# Fitting a minibinder to an AcrR family regulator

How can a small protein cover a patch of oily side chains without stranding the polar groups around it? Any polar group it buries gives up water and needs a new partner. That is the problem posed by this mostly helical site on an AcrR family transcriptional regulator from an unclassified Lactobacillus.

Target: MNGKQKIAEQSRVWLWESLLKLLETNDYSEITITEIAQHADLTRKTFYNSFKNKDELLAYGYLKIIDTFIHEMVKIPLTERTAEHSLELFVNFWWDQKSFIQLLMRKKIYQKFMEVWQEQAINRYLEYNTTWKSNDPLENKFQASFVFGGLSNILATWLSSDEPMPPDQMMELIMKIIPK

Starting binder: GLSPNARRLANFLKMLYLFGPPPDDAERTERELDAVFEREFARTGGRATLASLERAALDVLREAERR

Modelled complex:
């Protein structure tokens, strides 16, 4: 069971790496499942064991990077997880992923990243905050959408520049913008 | 309850504190956070800041980490 799960997960990682490599020189819509599998030294059958289509593979890769960010966020002890410290992690983490974000925008697939990001924020908040029923659950959903939607748009605005400002300057700007 | 502005600040902080794997008893932690935020807004006459709410939350967060 664990060995089979490891082999399946390894195949998903190789397919994701293959898609990223093909995206460097090709438009997303023109990349075929056959090309993705062949570039990974895998078969079309192996692709379909994990994913129904390219969009599911894309969502998988997006989820892996978002999960990495979340794991870094939860390493911050609760007593130190201030708005400033959390935003500093956000800015620095995504600066380190600058080339990836810029690729997504260049290939016109950043909108799907925003969707996965927002879906994750909403699902995790709802799954982990079982008492939010004391608040209006519809308001909570739109609040999360507002915050995480805003953050993903800040990333796009920041990193789409020819020479994006460095993280320290971006932090200064964000700290002026957020409510105090 | 909380004023509309206090509600926005409190909801933002709860998103930060409860994002990811929850502390053990996240339901209790949220109720306790709501209580201290409400008290802080009353204490400050509506002038609570993110920093003042973060300070008000510290004992609740400390206890949640212990659990």
């Amino acid at each position: 069971m664990n060995g089979k799960q490891k082999i399946a997960e390894q195949s998903r990682v190789w397919l994701w790496e293959s898609l990223l490599k093909l995206l460097e020189t090709n438009d997303y819509s023109e990349i075929t499942i056959t090309e993705i599998a062949q570039h990974a030294d895998l078969t079309r059958k192996t692709f379909y064991n994990s994913f129904k289509n390219k969009d599911e593979l894309l969502a998988y890769g997006y989820l892996k990077i978002i999960d990495t960010f979340i794991h870094e966020m939860v390493k911050i002890p609760l007593t130190e997880r201030t708005a400033e410290h959390s935003l500093e992690l956000f800015v620095n983490f995504w600066w380190d992923q600058k080339s990836f974000i810029q690729l997504l925008m260049r290939k016109k697939i950043y909108q799907k990243f925003m969707e996965v990001w927002q879906e994750q924020a909403i699902n995790r908040y709802l799954e982990y905050n079982t008492t939010w029923k004391s608040n209006d659950p519809l308001e909570n959903k739109f609040q999360a959408s507002f915050v995480f939607g805003g953050l993903s748009n800040i990333l796009a605005t920041w990193l789409s520049s020819d020479e994006p400002m460095p993280p320290d300057q971006m932090m200064e700007l964000i700290m002026k913008i957020i409510p105090k | 309850g909380l004023s509309p502005n206090a509600r926005r600040l409190a909801n933002f902080l709860k998103m930060l504190y409860l994002f990811g794997p929850p502390p053990d008893d996240a339901e209790r932690t949220e109720r306790e956070l709501d209580a201290v935020f409400e008290r802080e807004f009353a204490r400050t006459g509506g002038r609570a800041t993110l920093a003042s709410l973060e300070r008000a939350a510290l004992d609740v967060l400390r206890e949640a980490e212990r659990r």

Nothing here is measured in a lab: the structures are predicted, and each outcome rests on a model's scoring of the interface. Each mutant is made from and compared with the parent, the best design so far. The binder has three helices and 67 residues, and every residue named with a higher number belongs to the target.

## Helix 1 and the flanking glutamates

Q: Binder Leu9 grazes target Pro179, and Val36 has no steady contact. What does Leu9→Ile + Val36→Ile do?

A: Computed binding drops sharply, and no reliable complex emerges, so the parent stays. The contacts do not explain why such mild changes cost so much.

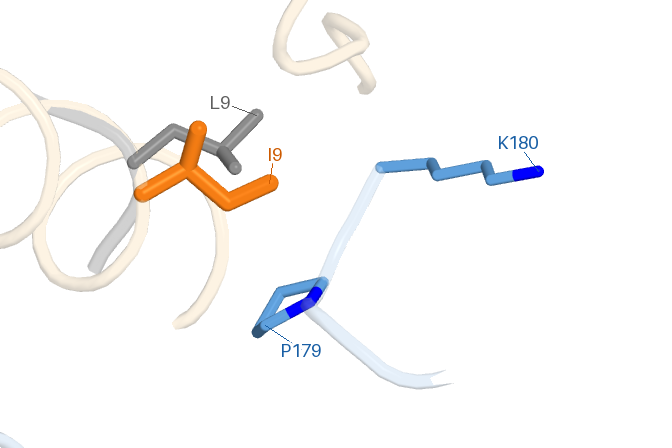
Leu9→Ile near Pro179 and Lys180, with the old side chain gray, the new one orange and target residues blue. Only one of the repeated predictions is pictured each time, with dashes for its possible hydrogen bonds; the discussion ignores those that don't recur across predictions.

Q: What about Glu30→Lys + Asp34→Gln + Glu54→Tyr + Glu65→Leu? The glutamates hydrogen-bond to the target backbone at Trp132, Ala83 and Leu78, respectively, while Asp34 brushes Ser134.

A: This mutant badly underperforms in silico and has no dependable pose. Removing several hydrogen-bond acceptors at once is a plausible cause.

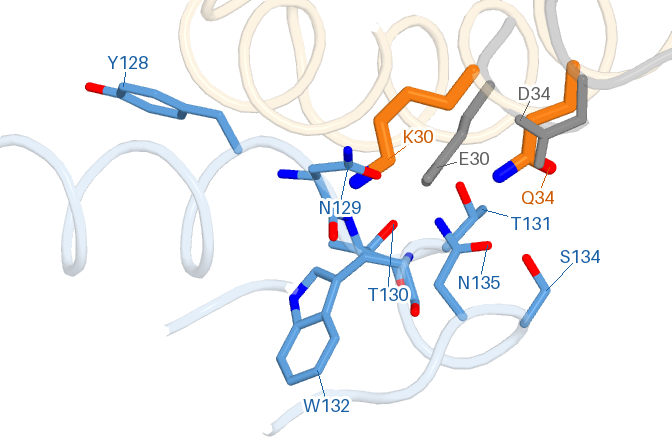
Glu30→Lys + Asp34→Gln near Thr131, Trp132 and Ser134, laid onto the parent's pose.

Q: Leu9 skims Pro179, Tyr17's backbone bonds to Arg81, Glu30 bonds to Thr131 and Trp132, and Leu61 rests on Leu78. How does Leu9→Glu + Tyr17→Val + Glu30→Arg + Leu61→Met fare?

A: It is predicted to bind far worse, with its placement uncertain. Arginine cannot accept hydrogen bonds as glutamate does, though the other changes may share the blame.

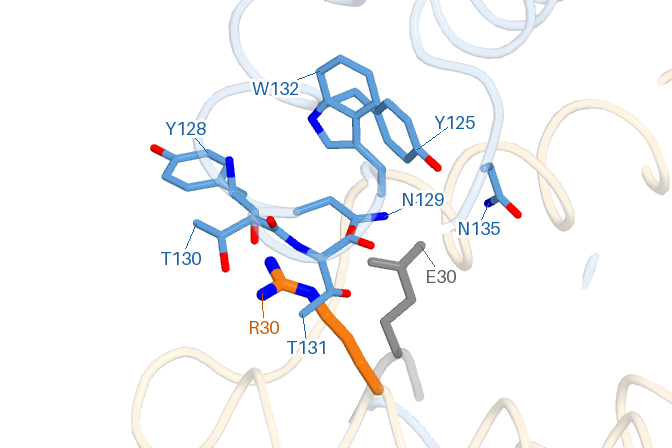
Glu30→Arg near Thr131 and Trp132, laid onto the parent's pose.

Q: What follows from Arg7→Phe + Met15→Ile + Pro21→Met + Glu65→Arg? Arg7 grazes Glu139, Met15 lies against Tyr125 and Phe148, Pro21 meets Val74, and Glu65 bonds to Leu78's backbone.

A: The result is far inferior by the score, with no convincing pose. Shorter reach at 15 or reversed charge at 65 could be responsible.

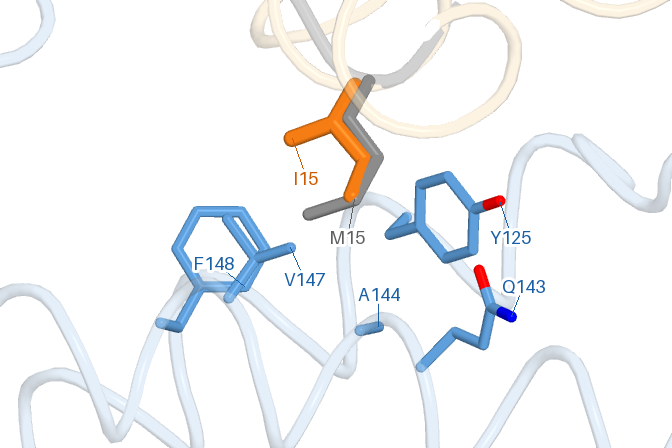
Met15→Ile near Tyr125, Val147 and Phe148.

Q: Leu16 contacts Arg81, Ala83 and Ser86, Gly20 and Pro21 lie by Val74, and Glu54 bonds to Ala83's backbone. What does Leu16→Met + Gly20→Thr + Pro21→His + Glu54→Leu bring?

A: Computed binding falls steeply, and the model cannot settle on a complex. Leucine cannot supply Glu54's hydrogen bond, and the loop may also be disturbed.

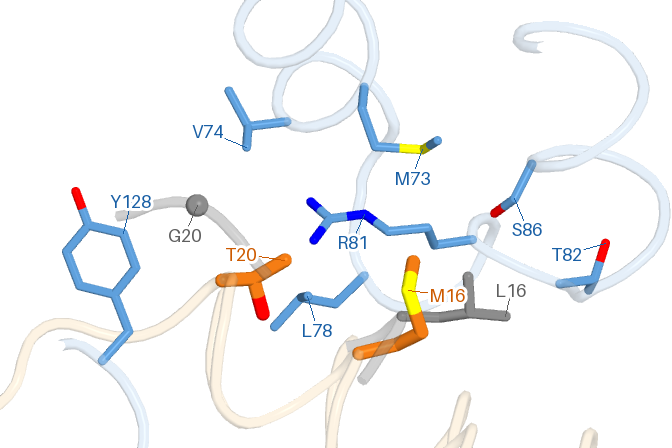
Leu16→Met + Gly20→Thr near Val74, Arg81 and Ser86, laid onto the parent's pose.

## The end of helix 1 and its loop

Q: Leu16 sits against Ala83 and Ser86, and Phe19 against Ile70 and Phe148. What happens with Leu16→Phe + Phe19→Met?

A: The pair outperforms the parent in silico and replaces it. Phe16 also reaches Leu87, while Met19 keeps Phe148 and trades Ile70 for Met73. A larger ring and a flexible neighbor probably fill this oily surface better, though their contributions are not separated.

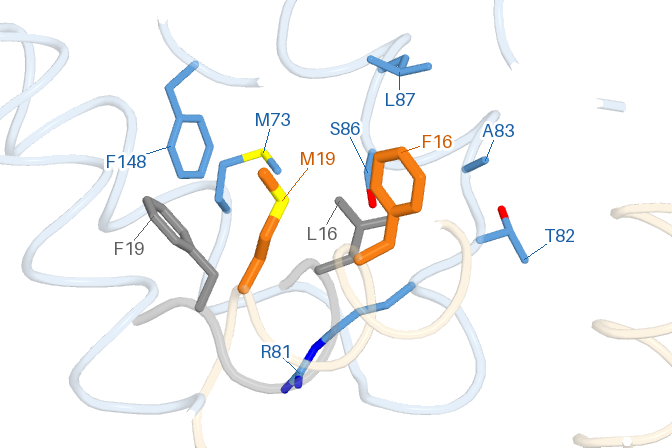
Leu16→Phe + Phe19→Met near Met73, Ser86, Leu87 and Phe148.

Q: Now Leu9 touches Pro179 and Lys180, Met15 touches Tyr125 and Val147, Leu33 meets Trp132, and Glu65 bonds to Leu78 and Thr79. What about Leu9→Met + Met15→Gly + Leu33→Val + Glu65→Ser?

A: The set is predicted to be very harmful and yields no trustworthy pose. Glycine removes a packing side chain and tends to loosen helices, making it one suspect.

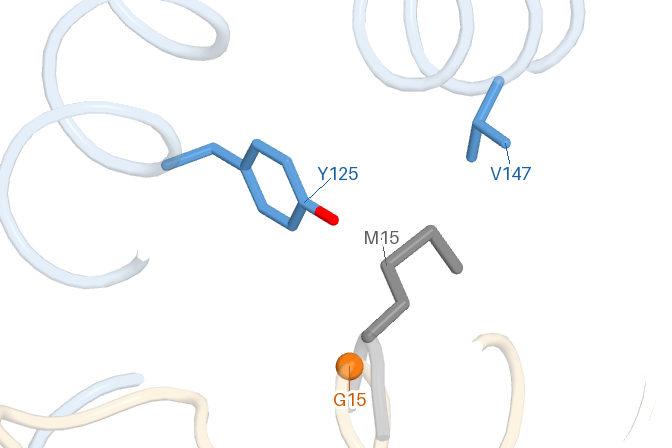
Met15→Gly near Tyr125 and Val147, laid onto the parent's pose.

Q: Asn11 grazes Gln143, Phe16 reaches Leu87, Met19 meets Met73 and Phe148, and Pro21 contacts Arg81 and Tyr128. How does Asn11→Arg + Phe16→Leu + Met19→Phe + Pro21→Met compare?

A: Computed binding is about unchanged, so the parent stays. Arg11 forms a salt bridge with Glu139 and Met21 finds Leu78, perhaps offsetting the reversal of the earlier gain at 16 and 19.

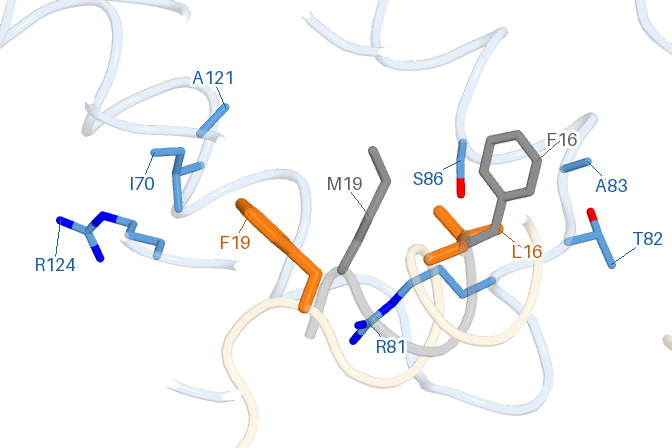
Met19→Phe + Phe16→Leu near Ile70, Arg81, Ser86 and Arg124.

Q: What comes of Phe12→Leu + Phe16→Thr + Glu30→Gln + Glu54→Gln? Phe12 covers Ile178 and Pro179, Phe16 covers Ala83, Ser86 and Leu87, and both glutamates bond to the target backbone.

A: The mutant is predicted to bind much worse and cannot be placed reliably. Shrinking both rings likely leaves gaps, and losing two charges may weaken the hydrogen bonds.

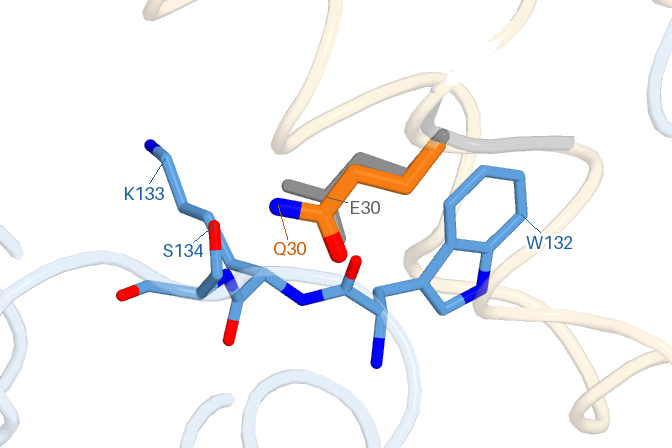
Glu30→Gln near Trp132, Lys133 and Ser134, laid onto the parent's pose.

## Helix 2 and the edges of the site

Q: Binder Ala26 only brushes target Thr131 and Trp132. What does Ala26→Tyr do alone?

A: Computed binding goes down. Tyr26 merely grazes Thr131, and the binder shifts, gaining polar contacts with Glu139 and Gln143 but losing packing on Leu78, Tyr125 and Phe148. The ring seems to disturb the fit without finding a pocket.

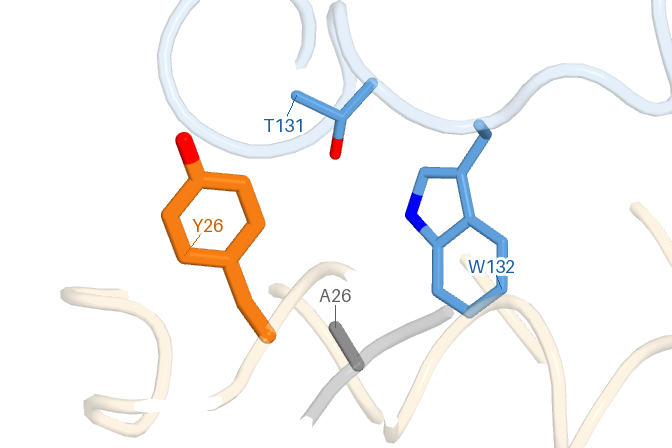
Ala26→Tyr near Thr131 and Trp132.

Q: Phe16 lies against Ser86 and Leu87, Leu18 against Tyr125 and Trp132, and Leu61 against Leu78 and Thr79, while Ala64 skims Leu78. What about Phe16→Tyr + Leu18→Ile + Leu61→Ile + Ala64→Gln?

A: It underperforms severely in silico, leaving the pose unresolved. Burying a hydroxyl at 16 may be costly, as may the altered branching at 18 and 61.

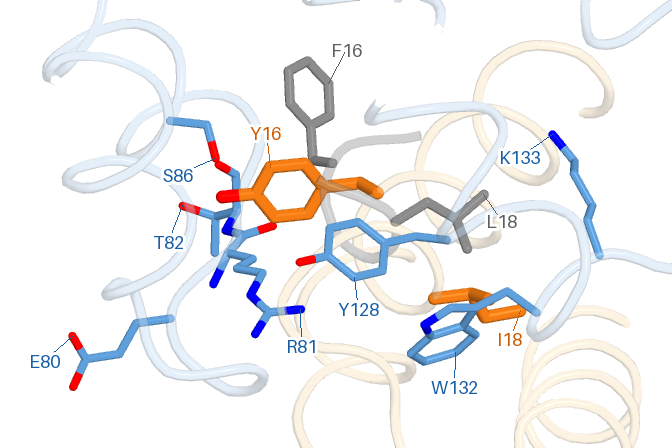
Phe16→Tyr + Leu18→Ile near Arg81, Ser86 and Trp132, laid onto the parent's pose.

Q: Leu9 rests on Pro179 and Lys180, Asn11 grazes Gln143, Arg39 has no steady partner, and Ala64 skims Leu78. How does Leu9→Ile + Asn11→Ala + Arg39→Glu + Ala64→Val fare?

A: It is superior by the score and becomes the parent. Ile9 keeps both contacts, Ala11 nestles against Gln143, Val64 against Leu78, and Glu39 stays clear. The pose shifts, bringing Phe12 onto Ala83 and Leu87. Closer packing may explain the gain, and Ile9, also in the first mutant, is evidently tolerated here.

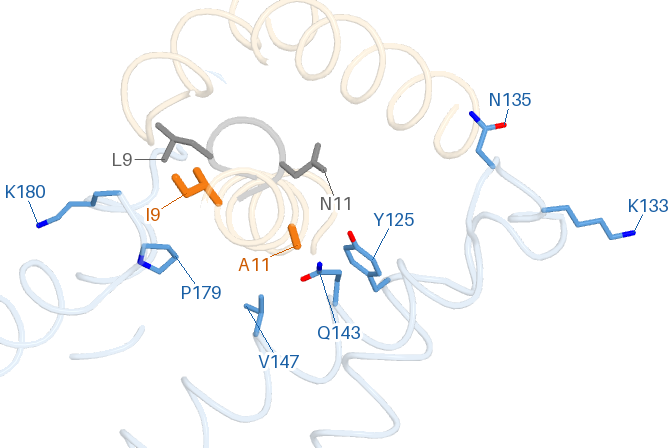
Leu9→Ile + Asn11→Ala near Gln143, Pro179 and Lys180.

## The central patch and its rim

Q: Phe16 now spans Met73, Arg81, Ala83, Ser86 and Leu87, and Glu65 bonds to Leu78's backbone. What does Phe16→His + Glu65→Asp do?

A: Computed binding plunges. His16 hydrogen-bonds to Arg81 and Ser86, and Asp65 to Leu78 and Thr79, but the binder shifts and both 12 and 16 lose Ala83 and Leu87. The added hydrogen bonds apparently cannot repay the lost nonpolar packing.

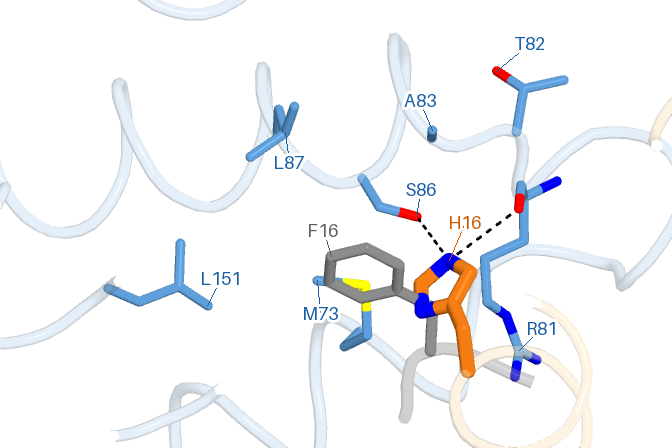
Phe16→His near Met73, Arg81, Ser86 and Leu87.

Q: Met15 presses on Val147 and Leu151, while Glu30 now only brushes residues such as Tyr128 and Asn140. What about Met15→Thr + Glu30→Asp?

A: The pair is predicted to be harmful. Thr15 scarcely reaches Val147 and loses Leu151, and Asp30 remains peripheral. Reach at 15 probably matters, consistent with the isoleucine and glycine mutants.

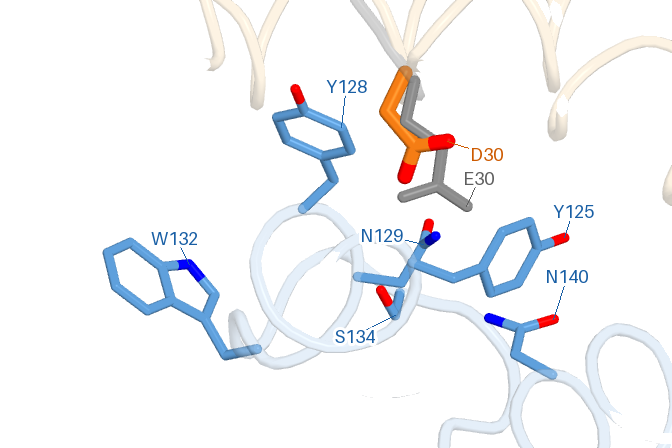
Glu30→Asp near Tyr128, Asn129 and Asn140.

Q: Arg8 leans on Phe146, Lys14 grazes Asn140, Gly20 skims Ile70 and Val74, and Ala51 has no steady contact. How does Arg8→Ala + Lys14→Leu + Gly20→Pro + Ala51→Glu compare?

A: It is inferior by the score. Leu14 gains Tyr128 and Trp132, and Pro20 settles on Ile70, Met73 and Val74. However, Ala8 loses Phe146 and Met15 leaves Val147 and Leu151, losses that may outweigh the gains.

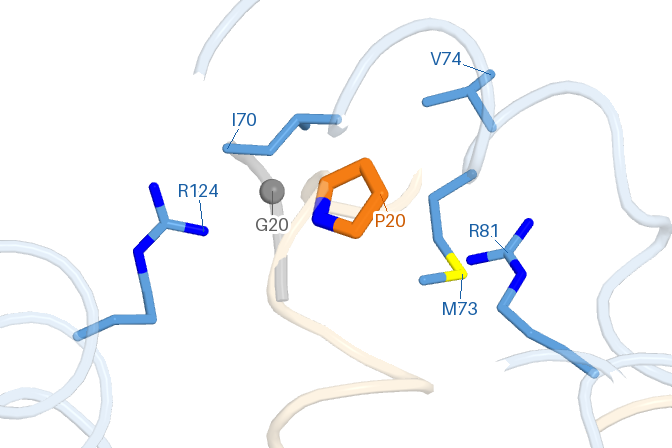
Gly20→Pro near Ile70, Met73 and Val74.

Q: Binder Pro21 now only grazes target Val74 and Arg124. What does Pro21→Met do alone?

A: It is predicted to bind far better and is kept. Met21 reaches Leu78, and Lys14 and Asp34 gain hydrogen bonds to Asn140. A long nonpolar side chain and a freer loop likely improve the fit. The two earlier mutants with Met21 showed no gain, perhaps because other changes masked it or their parents differed.

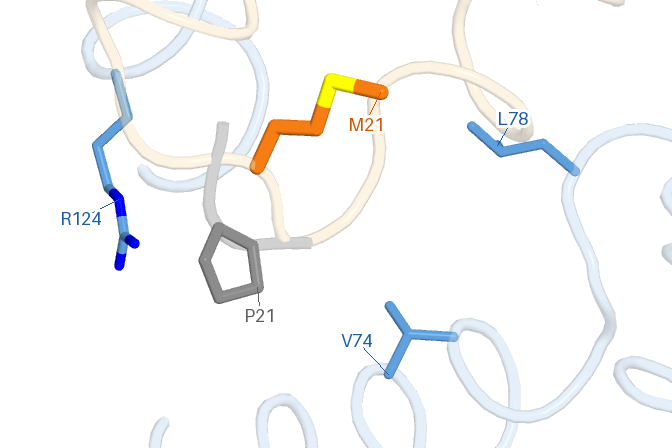
Pro21→Met near Val74, Leu78 and Arg124.

## The interface as a whole

The best design carries Leu9→Ile + Asn11→Ala + Leu16→Phe + Phe19→Met + Pro21→Met + Arg39→Glu + Ala64→Val. It far outperforms the start in silico, with a confidently predicted interface.

Final binder: GLSPNARRIAAFLKMFYLMGMPPDDAERTERELDAVFEEEFARTGGRATLASLERAALDVLREVERR

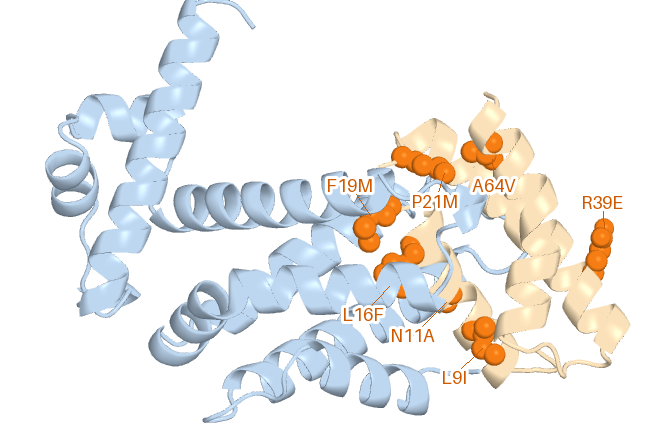
The final complex, with the target pale blue, the binder pale orange and side chains that differ from the start as orange spheres.

The predictions favor a nonpolar center: binder Phe12 and Phe16 against target Leu87, a long Met15 reaching Val147, Phe148 and Leu151, and a flexible Met19 against Phe69, Ile70 and Met73. Target Leu78 draws nonpolar side chains at 21, 61 and 64, with Met21 the only gain traced to a single change.

At the rim, they favor keeping Glu54 and Glu65 to bond with the backbone of target Ala83 and Leu78, and Lys14, Glu30 and Asp34 to bond with Asn140. They disfavor tyrosine at 26 and, on the less certain evidence of combined changes, shorter side chains at 15, polar ones at 16 and replacement of those rim glutamates.